The target is the UPF0102 protein IMCC1989_627 from Gammaproteobacteria, possibly a single domain of it. Its binding site spans the face of a helix, a neighbouring strand and the surrounding loops.

Target sequence: MKTKAIGTIAEEAAKDYLCKNQLNFIEKNYHCRQGEIDLIMKEGKLLVFIEVRYRKSKRYGTGIDSITKEKQRRIISAARHYLHKHKLTEAVSCRFDIIGVEPAQKKHKDDSTNKSFYFHWLKHAFY

Starting 63-residue minibinder: MTEEELKERALRIFARFLRRNGLARRLSEVDILAVNHLRDDLGDAVVIYYRVRPGDIPPPVII

In silico complex, binder last:
């Protein structure tokens, strides 16, 4: 079995967490020339484009580093490519979220089968 | 077409979106928080951030 990178494990954990919180999975790792989207999901009929941030450092407060305007633009452009590919037209309501994934501390280090994360879900992250 | 002309057209489309979705009858009933233009290989797009009432932030609309 190939060892998965921590970013892939964090992304899968984020997907599972969001599904438990009533989002429905559509696609992951959507790539186009203009940018990438980590997760595409739905909340009801609303498309939700999600940036997954894996955090090794223990930052507190909002819990999320700001995303540069350039990265926001690339995410929006990738979303437009997704919408165009699926022939959505004229006016589309969608949401851009950020989910932070932080490794959880364990009481006992010998629990080799458990991976746990803390999640910080920022809905409507671009205003 | 100028950026201002694109934004004006996008606001007319947005007004139709509001009516079709039962969010407002007129554009004057919503608070426009931002109207952002971007350009990429698909052409121009306008992203509209708005609020219908205080404390409720609907998803933005891409046009």

The binder's loop around Asp40 and Leu42 lay against the target helix bearing Ser77, Arg80, His81 and His84, while its third strand paired with the backbone of target Cys94. All structures and shifts in binding described here were computed, and none was checked by measurement. Each design was made from, and compared with, the best so far, called the parent sequence.

## Position 49

Y49M was predicted to stabilize the complex and entered the parent sequence. Tyrosine and methionine both rested against target Tyr127 from the binder's second strand. The unchanged contact leaves the gain unexplained, though a less polar side chain may have suited the spot.

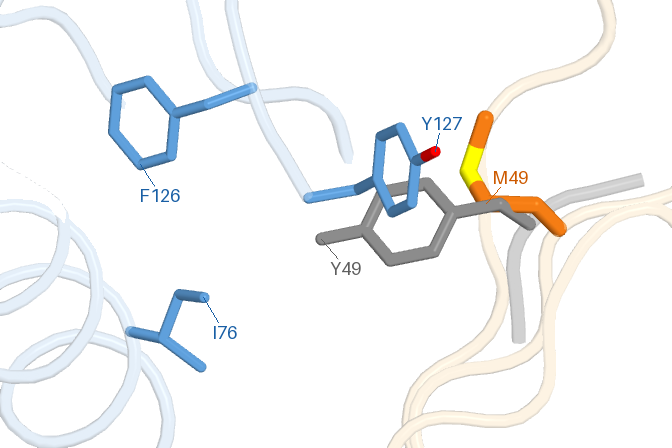
Y49M beside target Ile76, Phe126 and Tyr127, with the old side chain gray, the new one orange and target residues blue. In every panel, a dashed line is a polar contact in that particular model; the text follows the consensus of the predictions, so the two can differ.

## Positions 62 and 63

I62L+I63S was far inferior by the score. In the third strand, Ile62 had packed against target Arg80, Cys94 and Phe96, and Ile63 against Ala91. The design could not be placed reliably, so a loss of hydrophobic fit is only an inference.

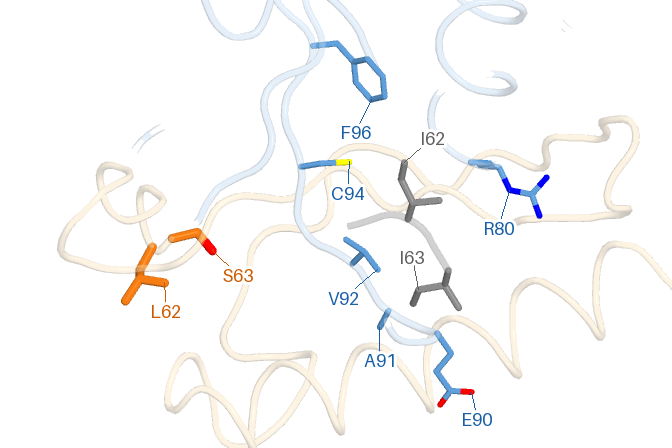
I62L+I63S laid onto the parent's pose, near target Arg80, Ala91, Cys94 and Phe96.

## Positions 41 and 47

D41M+V47A was predicted to destabilize the complex severely. Loop residue Asp41 had touched target Gln34 and hydrogen-bonded to His81, while second-strand Val47 met target Tyr127. Methionine cannot replace a carboxylate's bonding and alanine offers less surface, but no dependable pose emerged to test either explanation.

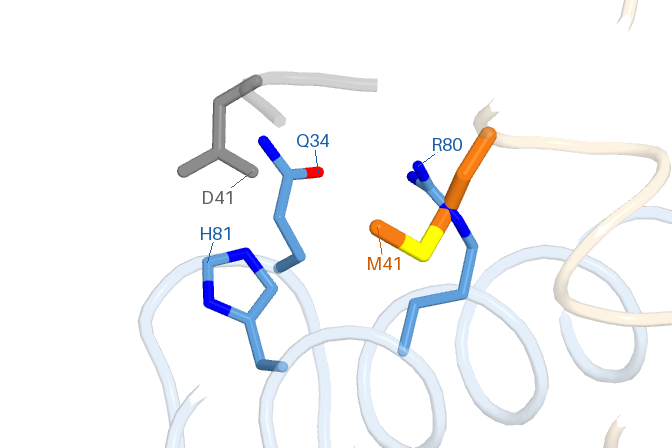
D41M overlaid on the parent's pose, with target Gln34, Arg80 and His81.

## Positions 17 and 45

By the score, F17L+A45N was much inferior. Phe17 in the first helix had covered target Ala91 and Ser93, and second-strand Ala45 lay against target Arg80. Losing the ring or crowding the arginine could have been responsible, although the new binding geometry was uncertain.

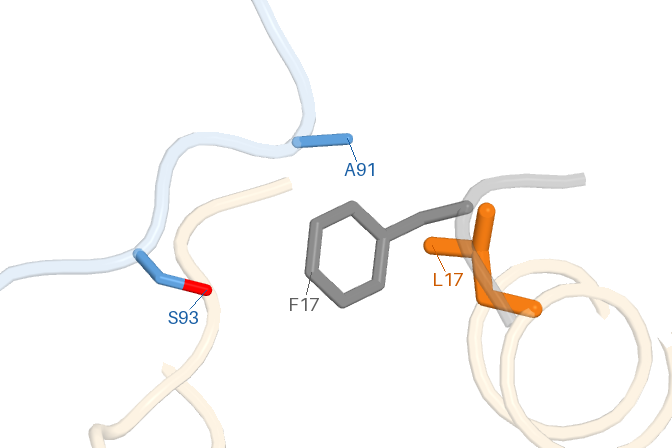
F17L with target Ala91 and Ser93.

## Positions 42 and 49

A large destabilization was predicted for L42F+M49W. Leu42 had nestled among target Arg80, His81 and His84, with Met49 against target Tyr127. Either bulkier ring may have been hard to accommodate, but the model settled on no trustworthy arrangement.

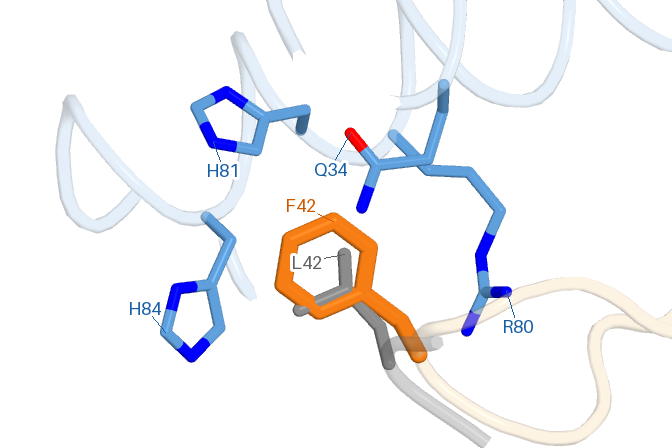
L42F near target Arg80, His81 and His84.

## Positions 38 and 41

L38W+D41G proved inferior by the score. Tryptophan kept the first strand's contact with target Ile76, whereas glycine lost the hydrogen bond to target His81 and scarcely reached Gln34. That suggests the loop bore the cost, though the changes were not separated.

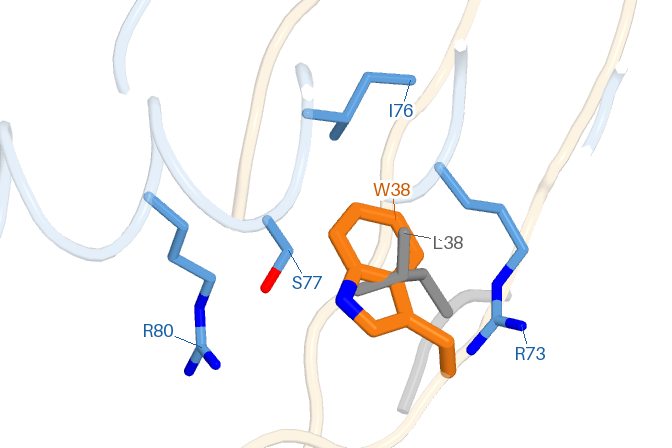
L38W beside target Arg73, Ile76, Ser77 and Arg80.

## Positions 59 and 60

P59V+P60A was predicted to stabilize the complex greatly, and both changes were carried forward. Like the prolines before them, Val59 touched target Leu46 and Ala60 paired with the backbone of target Cys94. Proline lacks an amide hydrogen and restricts the backbone, so the pair of replacements plausibly allowed a more regular third strand.

Elsewhere, binder Gly43 and Tyr50 gained hydrogen bonds to target Arg80 and Ser93 respectively, while binder Ile62 lost its backbone bond to target Val92.

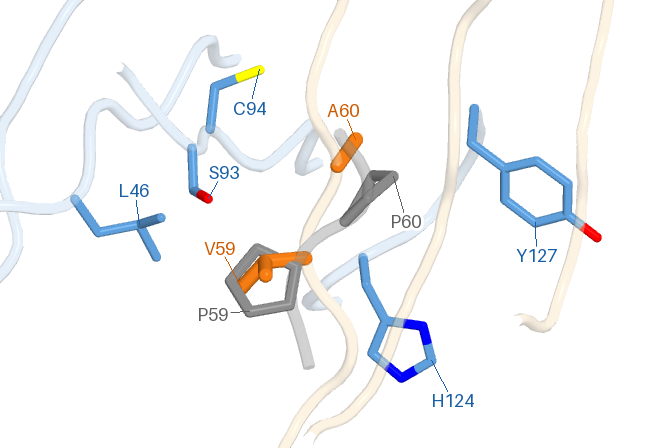
P59V+P60A with target Leu46, Ser93 and Cys94.

## Position 42

L42E was inferior by the score. Glutamate hydrogen-bonded to target His84 but gave up leucine's packing across Arg80, His81 and His84. Binder Asp41 also traded its bond to target His81 for a salt bridge with target Arg33. Although this patch looks polar, its rings and arginine methylenes apparently favored a nonpolar partner.

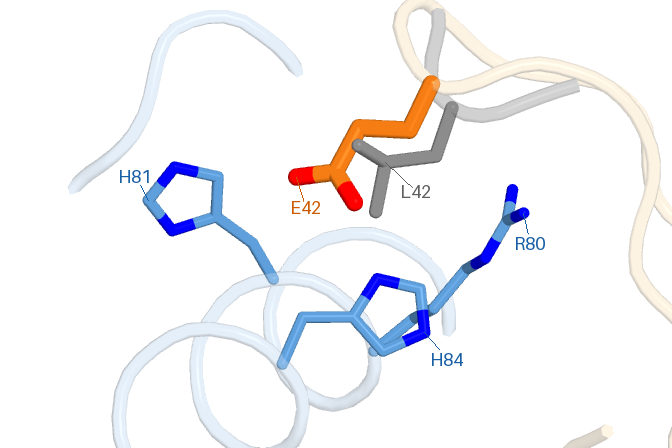
L42E against target Arg80, His81 and His84.

## Positions 17 and 42

The prediction for F17I+L42D was a destabilized complex. Residue 17 moved from target Ala91 to Glu90, and Asp42 abandoned the helix packing for a hydrogen bond to target Gln34. This echoed the glutamate result, although Ile17 may have contributed.

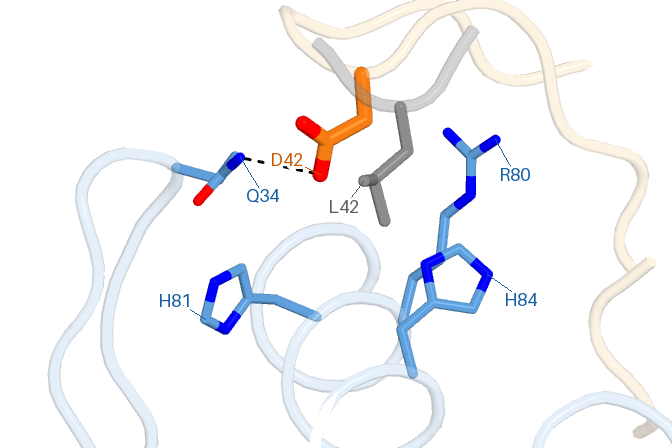
L42D with target Gln34, Arg80, His81 and His84.

## Positions 36 and 40

N36R+D40E came out far inferior by the score. First-strand Arg36 made fuller contact with target Tyr127. Glu40 kept the salt bridge to target Arg80 but lost the hydrogen bond to Ser77, and binder Asp41 lost its bond to target His81. The extra methylene may have upset the loop's polar geometry, though it was not tested alone.

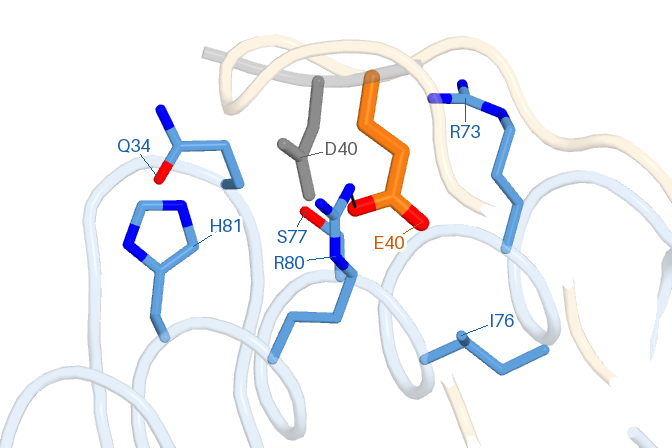
D40E near target Gln34, Ser77, Arg80 and His81.

## Positions 50 and 61

Y50M+V61M left the score essentially unchanged and was not retained. Second-strand Met50 lost tyrosine's hydrogen bond to target Ser93, while third-strand Met61 reached target Glu90, where valine had only grazed Val92. Added packing may have offset the lost bond.

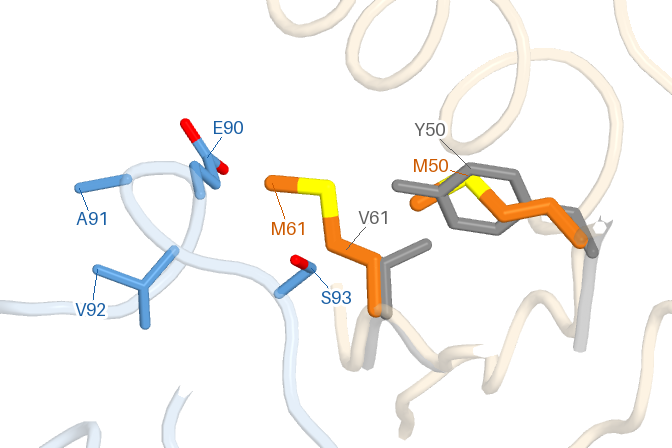
Y50M+V61M beside target Glu90, Ala91, Val92 and Ser93.

## Positions 49 and 53

M49F+R53N was superior by the score and became the parent sequence. Met49 had contacted target His124 and Tyr127; Phe49 lay against Phe96 and Tyr127. Binder Ala60 also gained contact with target Phe96, and the Leu42 backbone bonded to target Arg80. Loop residue 53 had no persistent target contact in either form, making aromatic packing the likelier explanation, though an unproven one.

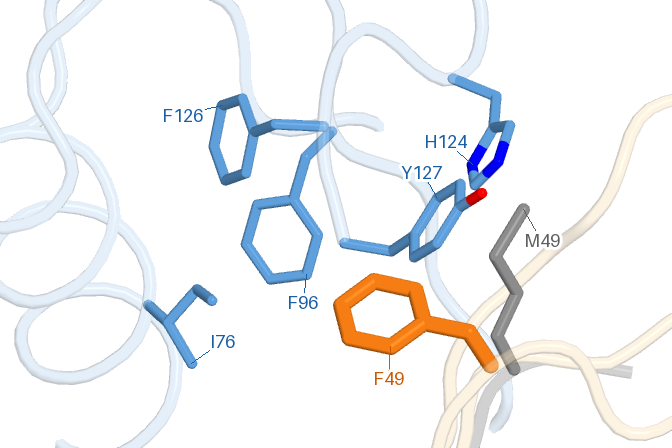
M49F among target Phe96, His124 and Tyr127.

## Positions 45 and 60

A45W+A60D was predicted to destabilize the complex strongly. Trp45 still met target Arg80, and Asp60 kept the backbone pairing with target Cys94, but its Phe96 contact vanished and the binder shifted. Bulk beside the arginine or charge near the phenyl ring could each have caused this.

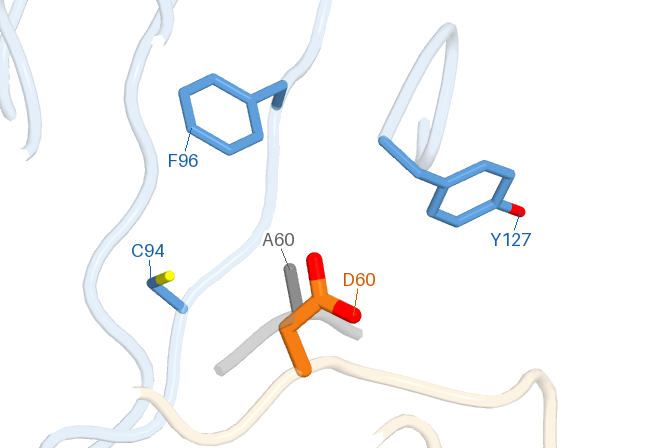
A60D with target Cys94, Phe96 and Tyr127.

## Position 33

L33R was about level by the score and was not adopted. Leucine in the first strand had only brushed target His124 and Tyr127, and arginine likewise skimmed Tyr127, consistent with a peripheral position.

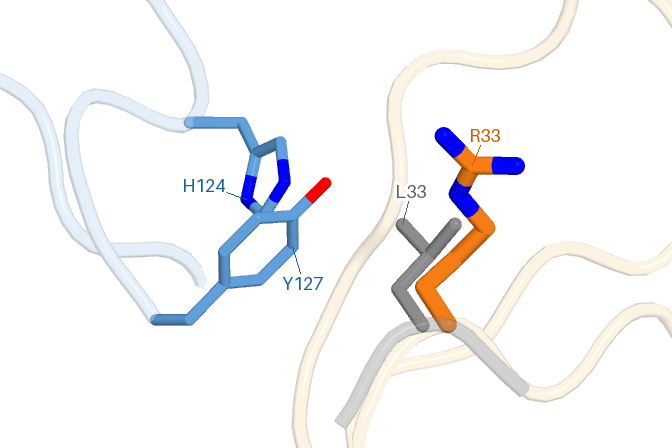
L33R near target His124 and Tyr127.

## Position 58

For P58Y, the predicted destabilization was large. Tyrosine kept proline's contact with target His124 and added Leu46, but farther away binder Ala34 left target Tyr127 and Leu42 lost its backbone bond to target Arg80. Proline in this loop may have helped set the third strand's approach.

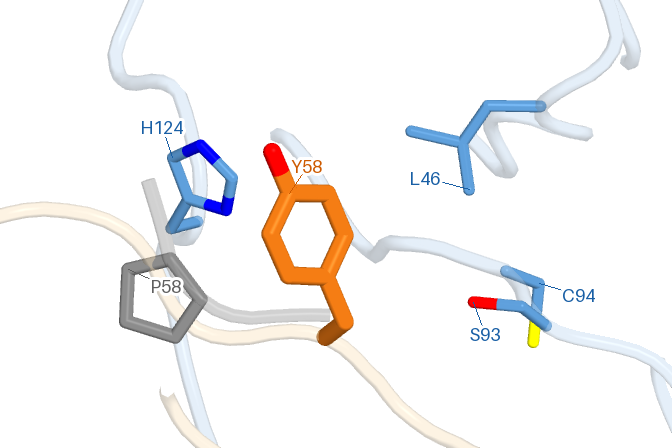
P58Y beside target Leu46 and His124.

## Position 38

L38M made no appreciable difference to predicted stability, so the parent sequence stayed. Leucine had touched target Arg73 and Ser77, and methionine touched Ile76 and Ser77, apparently an even exchange along the helix.

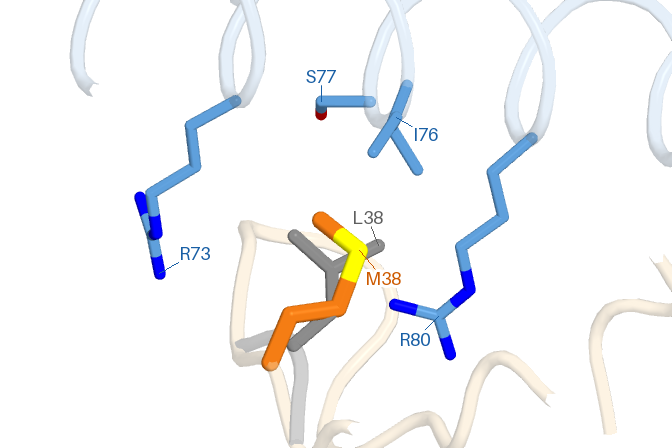
L38M against target Arg73, Ile76 and Ser77.

## Positions 42 and 49 again

L42F+F49Y was greatly inferior by the score. Phe42 retained the target histidines but lost both packing and backbone bonding with Arg80. Tyr49 kept target Tyr127 but lost Phe96, and binder Asp40 lost its hydrogen bond to target Ser77. Either the added bulk or the added hydroxyl could have mattered.

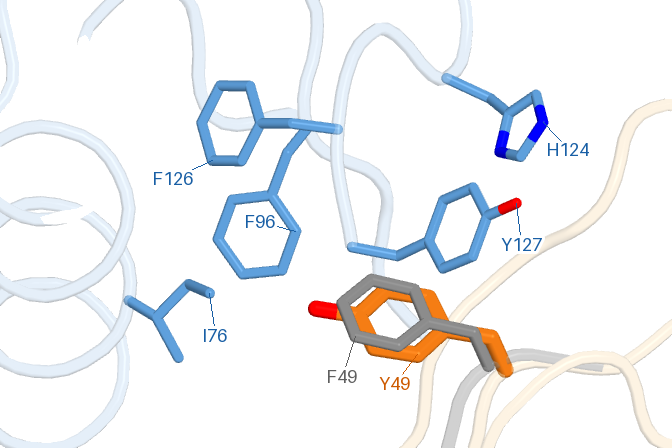
F49Y with target Phe96, His124 and Tyr127.

## Positions 33 and 38

L33Q+L38T scored on a par with the parent sequence and was not kept. Gln33 turned a marginal contact with target Tyr127 into packing and a hydrogen bond, while the shorter Thr38 largely withdrew from the target helix. The effects may have cancelled.

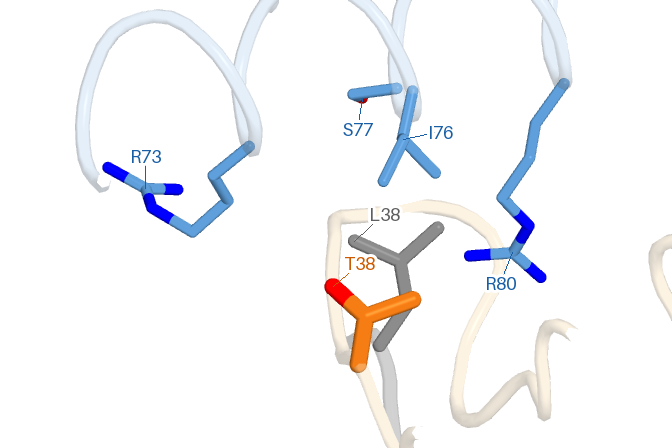
L38T near target Arg73, Ile76 and Ser77.

## The resulting binder

The best design carried Y49F+R53N+P59V+P60A. It was far superior to the start by the score, and its interface was modelled with confidence.

Final sequence: MTEEELKERALRIFARFLRRNGLARRLSEVDILAVNHLRDDLGDAVVIFYRVNPGDIPVAVII

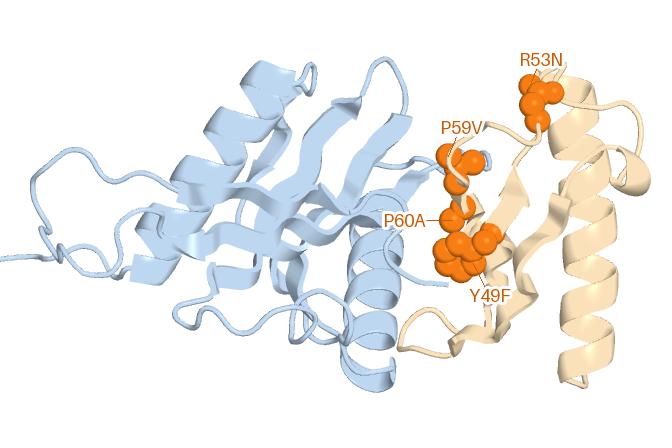
The final complex, with the target pale blue, the binder pale orange and side chains differing from the start as orange spheres.

## What the target wants

Against the target helix, the predictions favored a loop combining polar bonds with nonpolar packing: a short acidic Asp40 for target Ser77 and Arg80, Asp41 for target Gln34, and an aliphatic Leu42 across target Arg80, His81 and His84. Target Phe96 and Tyr127 were best served by a plain phenyl ring at binder position 49. For pairing with target Cys94, the predictions preferred Val59 and Ala60 together over prolines, while keeping Pro58 in the preceding loop. Binder positions 33 and 38 tolerated some variation.

The clearest things to avoid were glutamate at binder position 42 and tyrosine at 58. On the weaker evidence of paired changes, the predictions also disfavored aspartate or phenylalanine at 42, a longer acid at 40, larger residues at 45, charge at 60, and replacing the terminal isoleucines.